Designing a nanobody against a bacterial YlxR domain-containing protein

Target sequence: MSRKHVPIRFCVGCGKRSPKQELIRIRVDAKGSLVVGEQGEGRGAYLHNDPSCWEAFGARKGLVRSLRRSVERDVRQALVRKLAGTAKQD

Starting nanobody, numbered sequentially along the chain: QVQLVESGGGLVRTGGSLRLSCAASGSIFGRFFMKWYRQAPGLQREWIATIGSSGGVMYASSVEGRFTGSRENEETVYLYLNNLEPEDTAVYYCEVVEVRTFRSYWGQGTQVTVSS

Co-folded model of the target and the binder:
């Protein structure tokens, strides 16, 4: 092994591979909502920090393979609104 | 700790242009979301644009086509305001969101005033 290993992950938005440190980690919390963060147990999915990838992810529904569970469109769109900043502020 | 410095606001006439900047202090390795909001007197704060780390931008429909966001680097974004109208008068705010923690940092705002 002559090279440094860098973990590679697929973006669940665009499907392209990138080094893990360039990707947002998302996971499903106990309430079934998508949350952002490196901390937390369980499987993570990964997403580029780019609006086009957020829009692509939010337009889909069904199985997210890296999470091994279905995530409904409205739950995905709630994440997209939070990332974009369109969610209602308190 | 992240500090934000906003600049570029001012008084312009209808049809004029301005460039707003938002710079985050400190070297935050990894990625930010950098976002622009505005708040007109008597109205709720309105999201305007979100700028990703590679420069992609999502816009609110109210400003699409007139405002252009861009990312200079990991710490600095611009918002170009073109064809300004009196309705664009507001305090413009920058928010940065640390992708790893989802912690938000806000600037103090920069006033944009568009005279008729």

All structures and binding effects here are computed predictions that no experiment has checked.

1. The binder's S54, in CDR2, hydrogen bonds to target D50. Can threonine do the same job, in S54T? Predicted affinity decreases, and the starting design stays. The variant has no reliable docked position, so its contacts are unknown. Threonine keeps the hydroxyl, but its branch next to the backbone may suit this loop poorly.

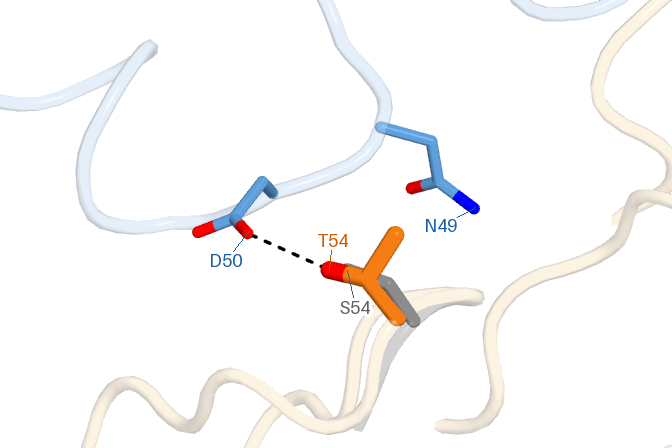
S54T near target N49 and D50, with the old side chain in gray, the new one in orange and target residues in blue. Here and below, any dashes link polar atoms that lie close in one sampled model; the text counts only contacts that most of the models share.

2. Binder S53, also in CDR2, rests against target N49, and their backbones share a hydrogen bond. What happens when S53G removes the side chain? The replacement is predicted to be advantageous and is carried forward. The backbone bond survives, although the side-chain packing goes and binder F33 loses contact with target I24. Glycine may let the loop bend more comfortably around N49.

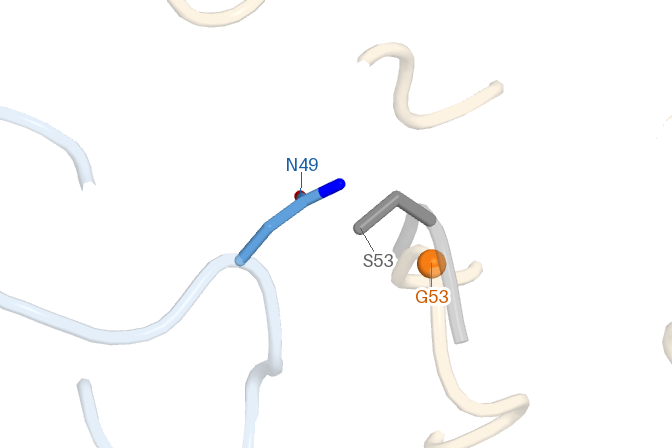
S53G beside target N49.

3. Binder G53 now makes that backbone bond, while R100 in CDR3 only grazes target G37. How do G53R and R100K fare together? They are predicted to bind worse than the best design so far, and no convincing complex emerges. Arginine may cost position 53 its flexibility, but the shorter lysine at 100 could also contribute.

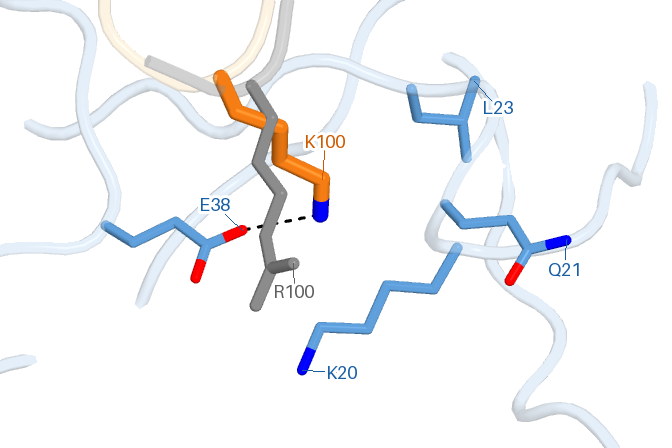
R100K with target K20, Q21, L23 and E38.

4. In the binder, G52 of CDR2 lightly touches target N49 and P51, and T101 of CDR3 has no lasting contact. What do G52N and T101L bring? The result is a large predicted loss, with the binder's placement left uncertain. Asparagine may crowd a close approach to the target, though this round cannot separate its effect from that of leucine.

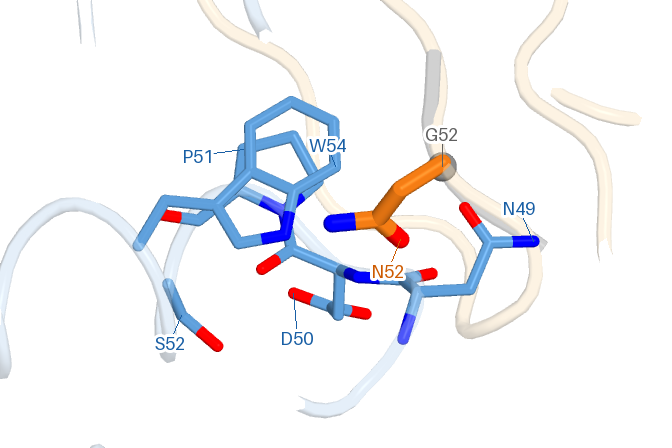
G52N laid onto the earlier design's pose, near target N49, D50, P51, S52 and W54.

5. In CDR1, binder F32 hydrogen bonds to target N49 through its backbone, and F33 lies against target N49, W54 and L83. Can both positions turn polar, with F32H and F33D? Predicted affinity falls sharply, and the model finds no dependable binding mode. Putting a charge against tryptophan and leucine is a plausible cause, although histidine may share the blame.

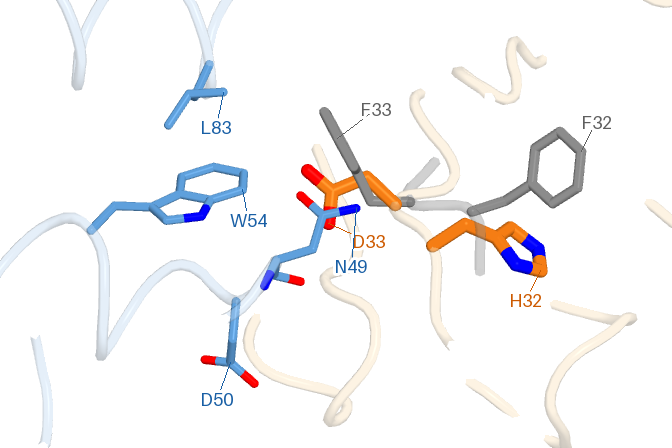
F32H and F33D with target N49, D50, W54 and L83.

6. Binder G53 bonds to the backbone of target N49, whereas G55, further along CDR2, makes no consistent contact. What if both become serine, through G53S and G55S? The pair is far inferior by the score and does not dock reliably. Undoing round 2 probably costs something, but the starting design docked with S53, so the second serine or the combination may matter too.

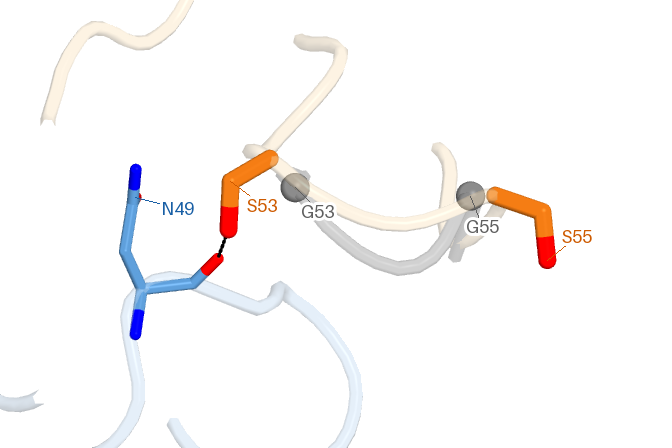
G53S and G55S near target N49.

7. The ring of binder F33 covers target N49, W54 and L83. Is a small, uncharged residue enough here, as in F33S? This replacement is predicted to be damaging. Serine only brushes N49 and W54 and no longer reaches L83. Because it is the only change, it suggests that this largely nonpolar patch needs a broad hydrophobic side chain over it.

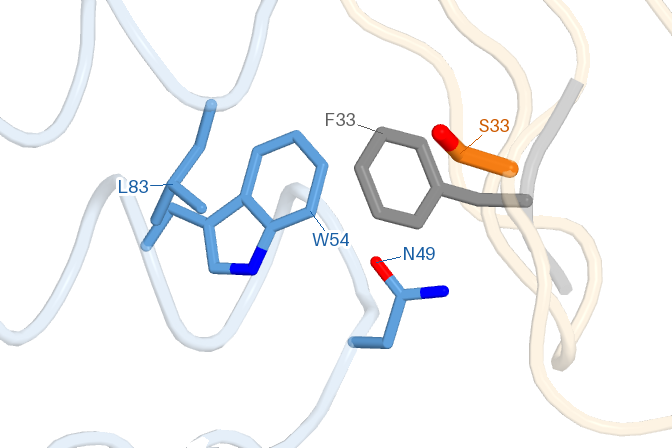
F33S facing target N49, W54 and L83.

8. In CDR2, binder G56 skims target D50 and P51, and M58 nestles against target P51, E55 and A84. How do two aromatic rings, G56F and M58F, compare? The variant is predicted to bind much worse and has no trustworthy pose. Rigid rings may fit poorly where glycine takes little room and methionine can flex, but neither replacement is tested alone.

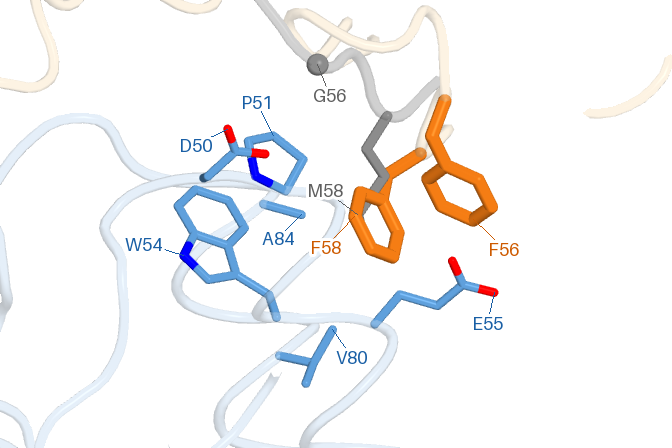
G56F and M58F with target D50, P51, W54, E55, V80 and A84.

9. Binder G52 and G56 both have slight contact with target P51, the first also with N49 and the second with D50. What comes of adding hydrophobic bulk with G52I and G56F? Predicted affinity drops steeply, and no clear docking remains. Light contact need not mean spare room: either glycine may sit where a side chain would collide or distort the loop.

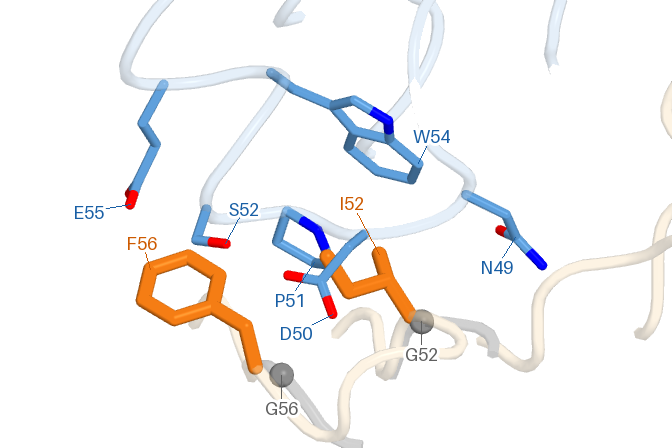
G52I and G56F laid onto the earlier design's pose, near target N49, D50, P51, S52, W54 and E55.

10. Binder G53 holds target N49 backbone to backbone. Does a single methyl group, added by G53A, make a difference? It brings a large predicted loss and an unresolved binding position. A preference for glycine's backbone freedom would fit, though the contacts do not explain why alanine fares so poorly when the starting serine could dock.

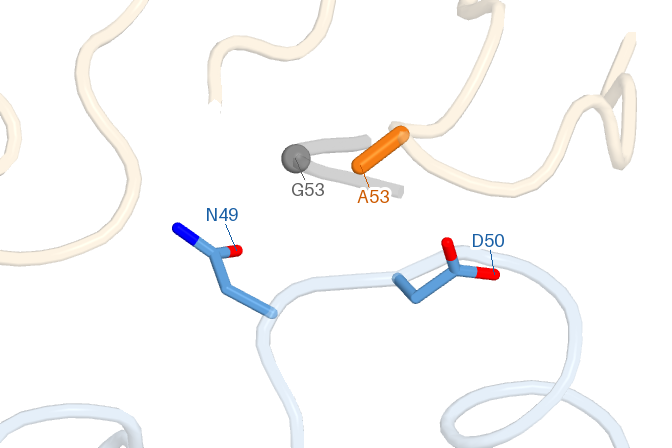
G53A beside target N49 and D50.

11. Leucine offers more surface for packing than alanine. What does G53L do at that same backbone link between the binder and target N49? It is also predicted to be very damaging, with no credible pose. Glycine outperforms small and large side chains here, which points more to loop shape than to a simple size limit.

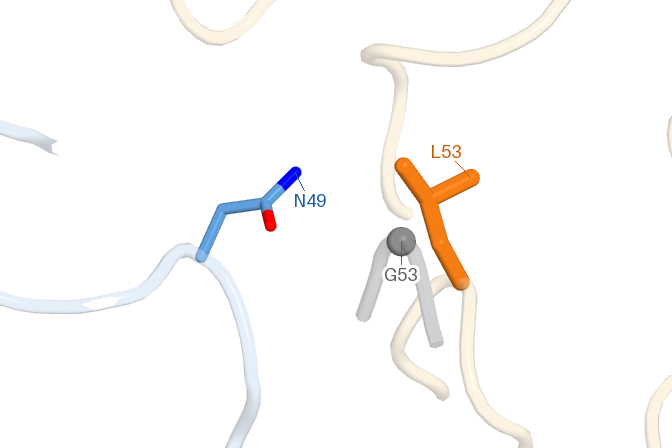
G53L beside target N49.

12. Binder G52 just reaches target N49 and P51. How does G52D behave as a lone replacement? Predicted affinity decreases greatly, and the complex becomes uncertain. A change at 52 is therefore enough by itself to cause a large loss. Crowding or backbone strain would also fit rounds 4 and 9, and aspartate may additionally be repelled by target D50.

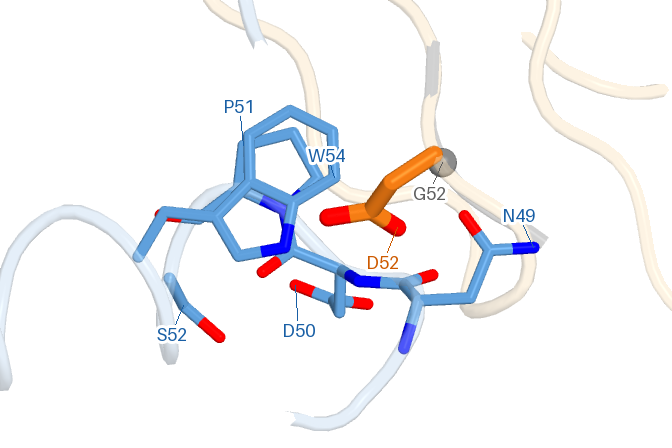
G52D laid onto the earlier design's pose, near target N49, D50, P51, S52 and W54.

13. Binder V57, in CDR2, makes only glancing contact with target P51. What follows from trimming it with V57A? The replacement is predicted to be tolerated, with no clear gain, so valine stays. Alanine touches P51 just as lightly, while binder R31 loses its packing against target Q21. Valine's extra carbons seem to add little to the interface.

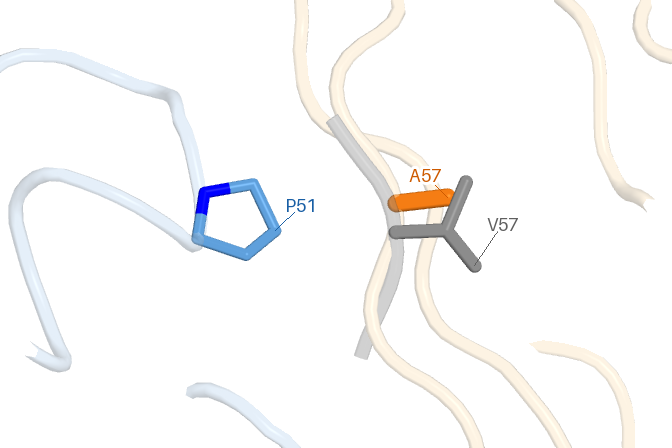
V57A near target P51.

14. Binder G52 borders target N49 and P51, and F102 in CDR3 presses on target V36 and L83. What is the effect of G52S with F102V? The design is predicted to bind far worse, and its placement is unreliable. Even serine may be unwelcome at 52, and valine may be too short for the hydrophobic patch, but their shares cannot be separated.

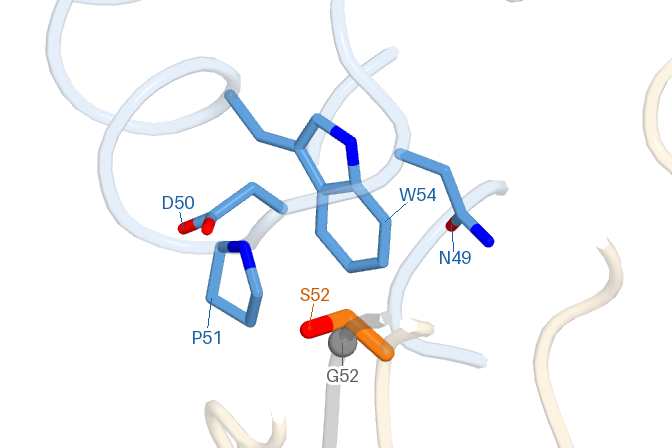
G52S with target N49, D50, P51 and W54.

15. Binder V99, in CDR3, sits against target I24. What does one more carbon do, in V99I? Predicted affinity increases, and this becomes the best design so far. Isoleucine contacts target E22, L23 and N49 as well as I24, and binder F102 gains packing on target I24 and G37. The longer side chain probably fills space that valine left open while keeping the same nonpolar character.

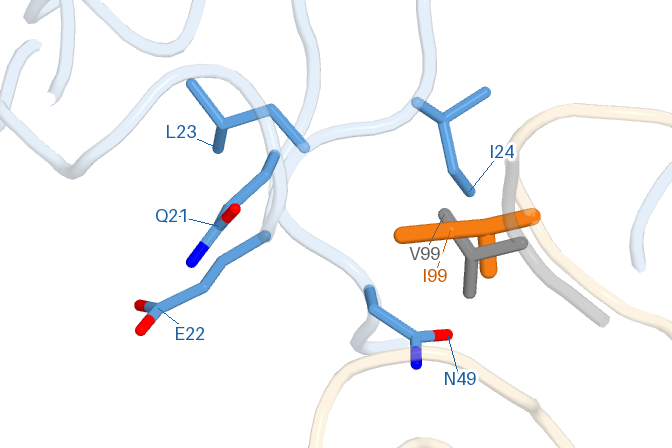
V99I among target Q21, E22, L23, I24 and N49.

16. Binder G30, in CDR1, hydrogen bonds to target N49 through its backbone, and S54 bonds to target D50. How does the interface respond to G30R and S54L? Together they give a predicted gain, and both are kept. R30 retains the N49 bond, lies along target E22 and forms a salt bridge with it. L54 packs against target H48 and D50 and bonds to D50 through its backbone. Elsewhere, binder F29 gains a backbone bond to N49, and binder F33 and T50 gain contact with target I24 and P51, respectively. The binder gives up the contacts of F33 with target L83 and F102 with target G37, along with the backbone bond from R100 to target E38. Charge pairing and added packing may both help, but neither replacement can be credited alone.

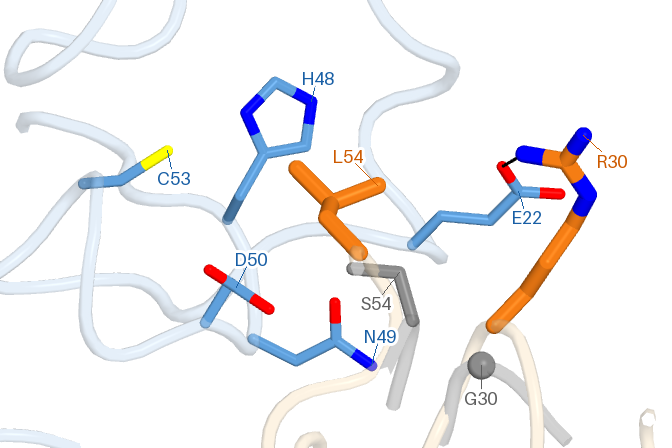
G30R and S54L with target E22, H48, N49, D50 and C53.

17. Binder R30 now forms a salt bridge with target E22, and R100 forms another with target E38 while leaning on Q21. Can R30H and R100Q stand in for them? The variant is inferior by the score, so the arginines stay. H30 still touches E22 and bonds to N49, and Q100 makes a backbone bond with E38, but both salt bridges vanish. Binder R31 and T50 also lose their packing on target Q21 and P51. The missing charge pairs are a likely cause, though their separate worth is unknown.

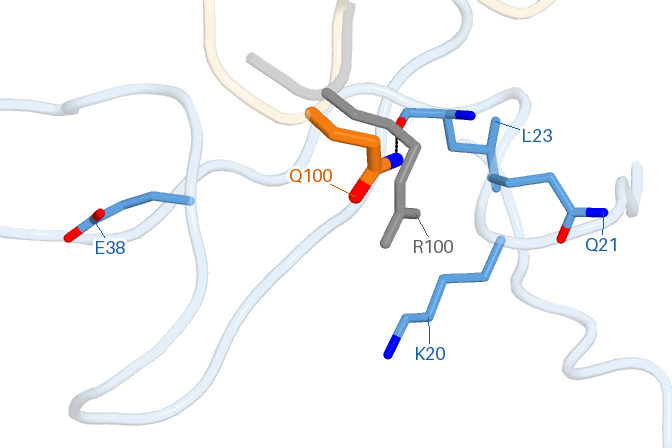
R100Q with target K20, Q21, L23 and E38.

18. In the best design so far, binder G55 hydrogen bonds to target D50 through its backbone. Does G55N change anything? Predicted affinity is essentially unchanged, and glycine is retained. Asparagine makes the same backbone bond and adds no contact. It often adopts backbone shapes otherwise typical of glycine, which may explain why it is accepted.

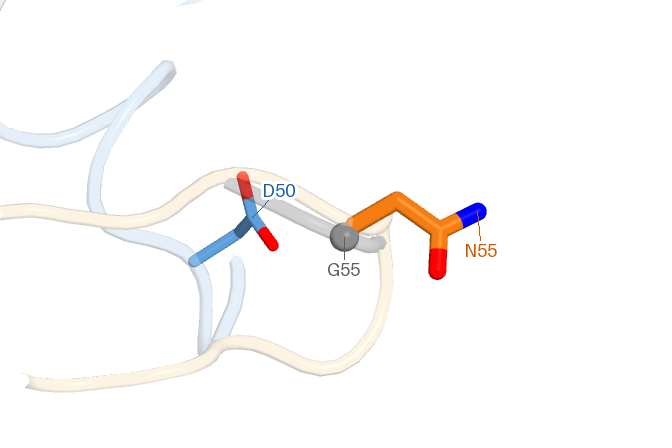
G55N beside target D50.

19. Binder F32 bonds through its backbone to target N49, while T50 in CDR2 packs against target P51, W54 and A84 and hydrogen bonds to the A84 backbone. What happens with F32N and T50D? Predicted affinity decreases sharply, and both are discarded. The binder shifts on the target: its N32 hardly reaches N49, and its new D50 rests on target A87. Binder R30 trades its salt bridge with E22 for contacts with target Q21, binder R31 moves onto E22, and binder F29 loses its bond to N49. A charge may be hard to bury in threonine's nonpolar site, although losing the ring at 32 could also unsettle CDR1.

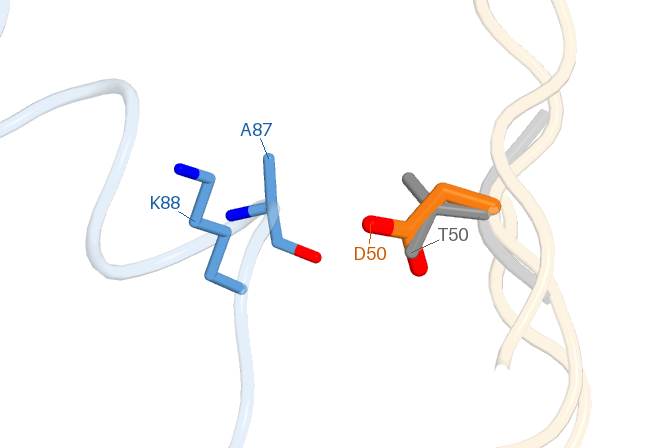
T50D near target A87 and K88, with the old binder laid onto the new pose.

The best design overall comes from round 16 and carries G30R, S53G, S54L and V99I. It is predicted to bind far better than the starting nanobody, and confidence in its modeled interface is moderate.

Final sequence: QVQLVESGGGLVRTGGSLRLSCAASGSIFRRFFMKWYRQAPGLQREWIATIGGLGGVMYASSVEGRFTGSRENEETVYLYLNNLEPEDTAVYYCEVVEIRTFRSYWGQGTQVTVSS

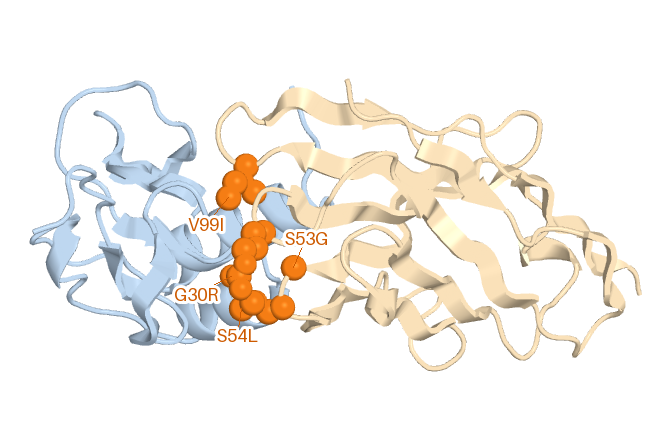
The final complex, with the target in pale blue, the binder in pale orange and the side chains that differ from the start as orange spheres.

On this target, the predictions favor a binder whose backbone fits closely around the loop holding N49 and D50. Binder residues 29, 30, 32 and 53 make backbone hydrogen bonds to N49, and residues 53 to 56 make them to D50. Glycine is preferred at binder positions 52 and 53. It is also the safer choice at 56, although that position was changed only in pairs. Position 55 accepts asparagine, and 57 accepts alanine.

Around that loop, the models favor nonpolar packing: a ring at binder 33 against target I24 and W54, isoleucine at 99 against target L23 and I24, and, on paired evidence, leucine at 54 against target H48. Binder F102 covers target I24, V36 and L83, while T50, M58 and the framework's W47 gather around target A84. Arginines at binder 30 and 100 supply partners for the acidic target residues E22 and E38.

The predictions argue against adding side chains at binder 52 or 53, shrinking F33, or placing threonine at 54. With less certainty, since these replacements came in pairs, they also discourage aspartate at 33 or 50, phenylalanine at 56 or 58, a smaller residue at 102, and giving up the two salt bridges.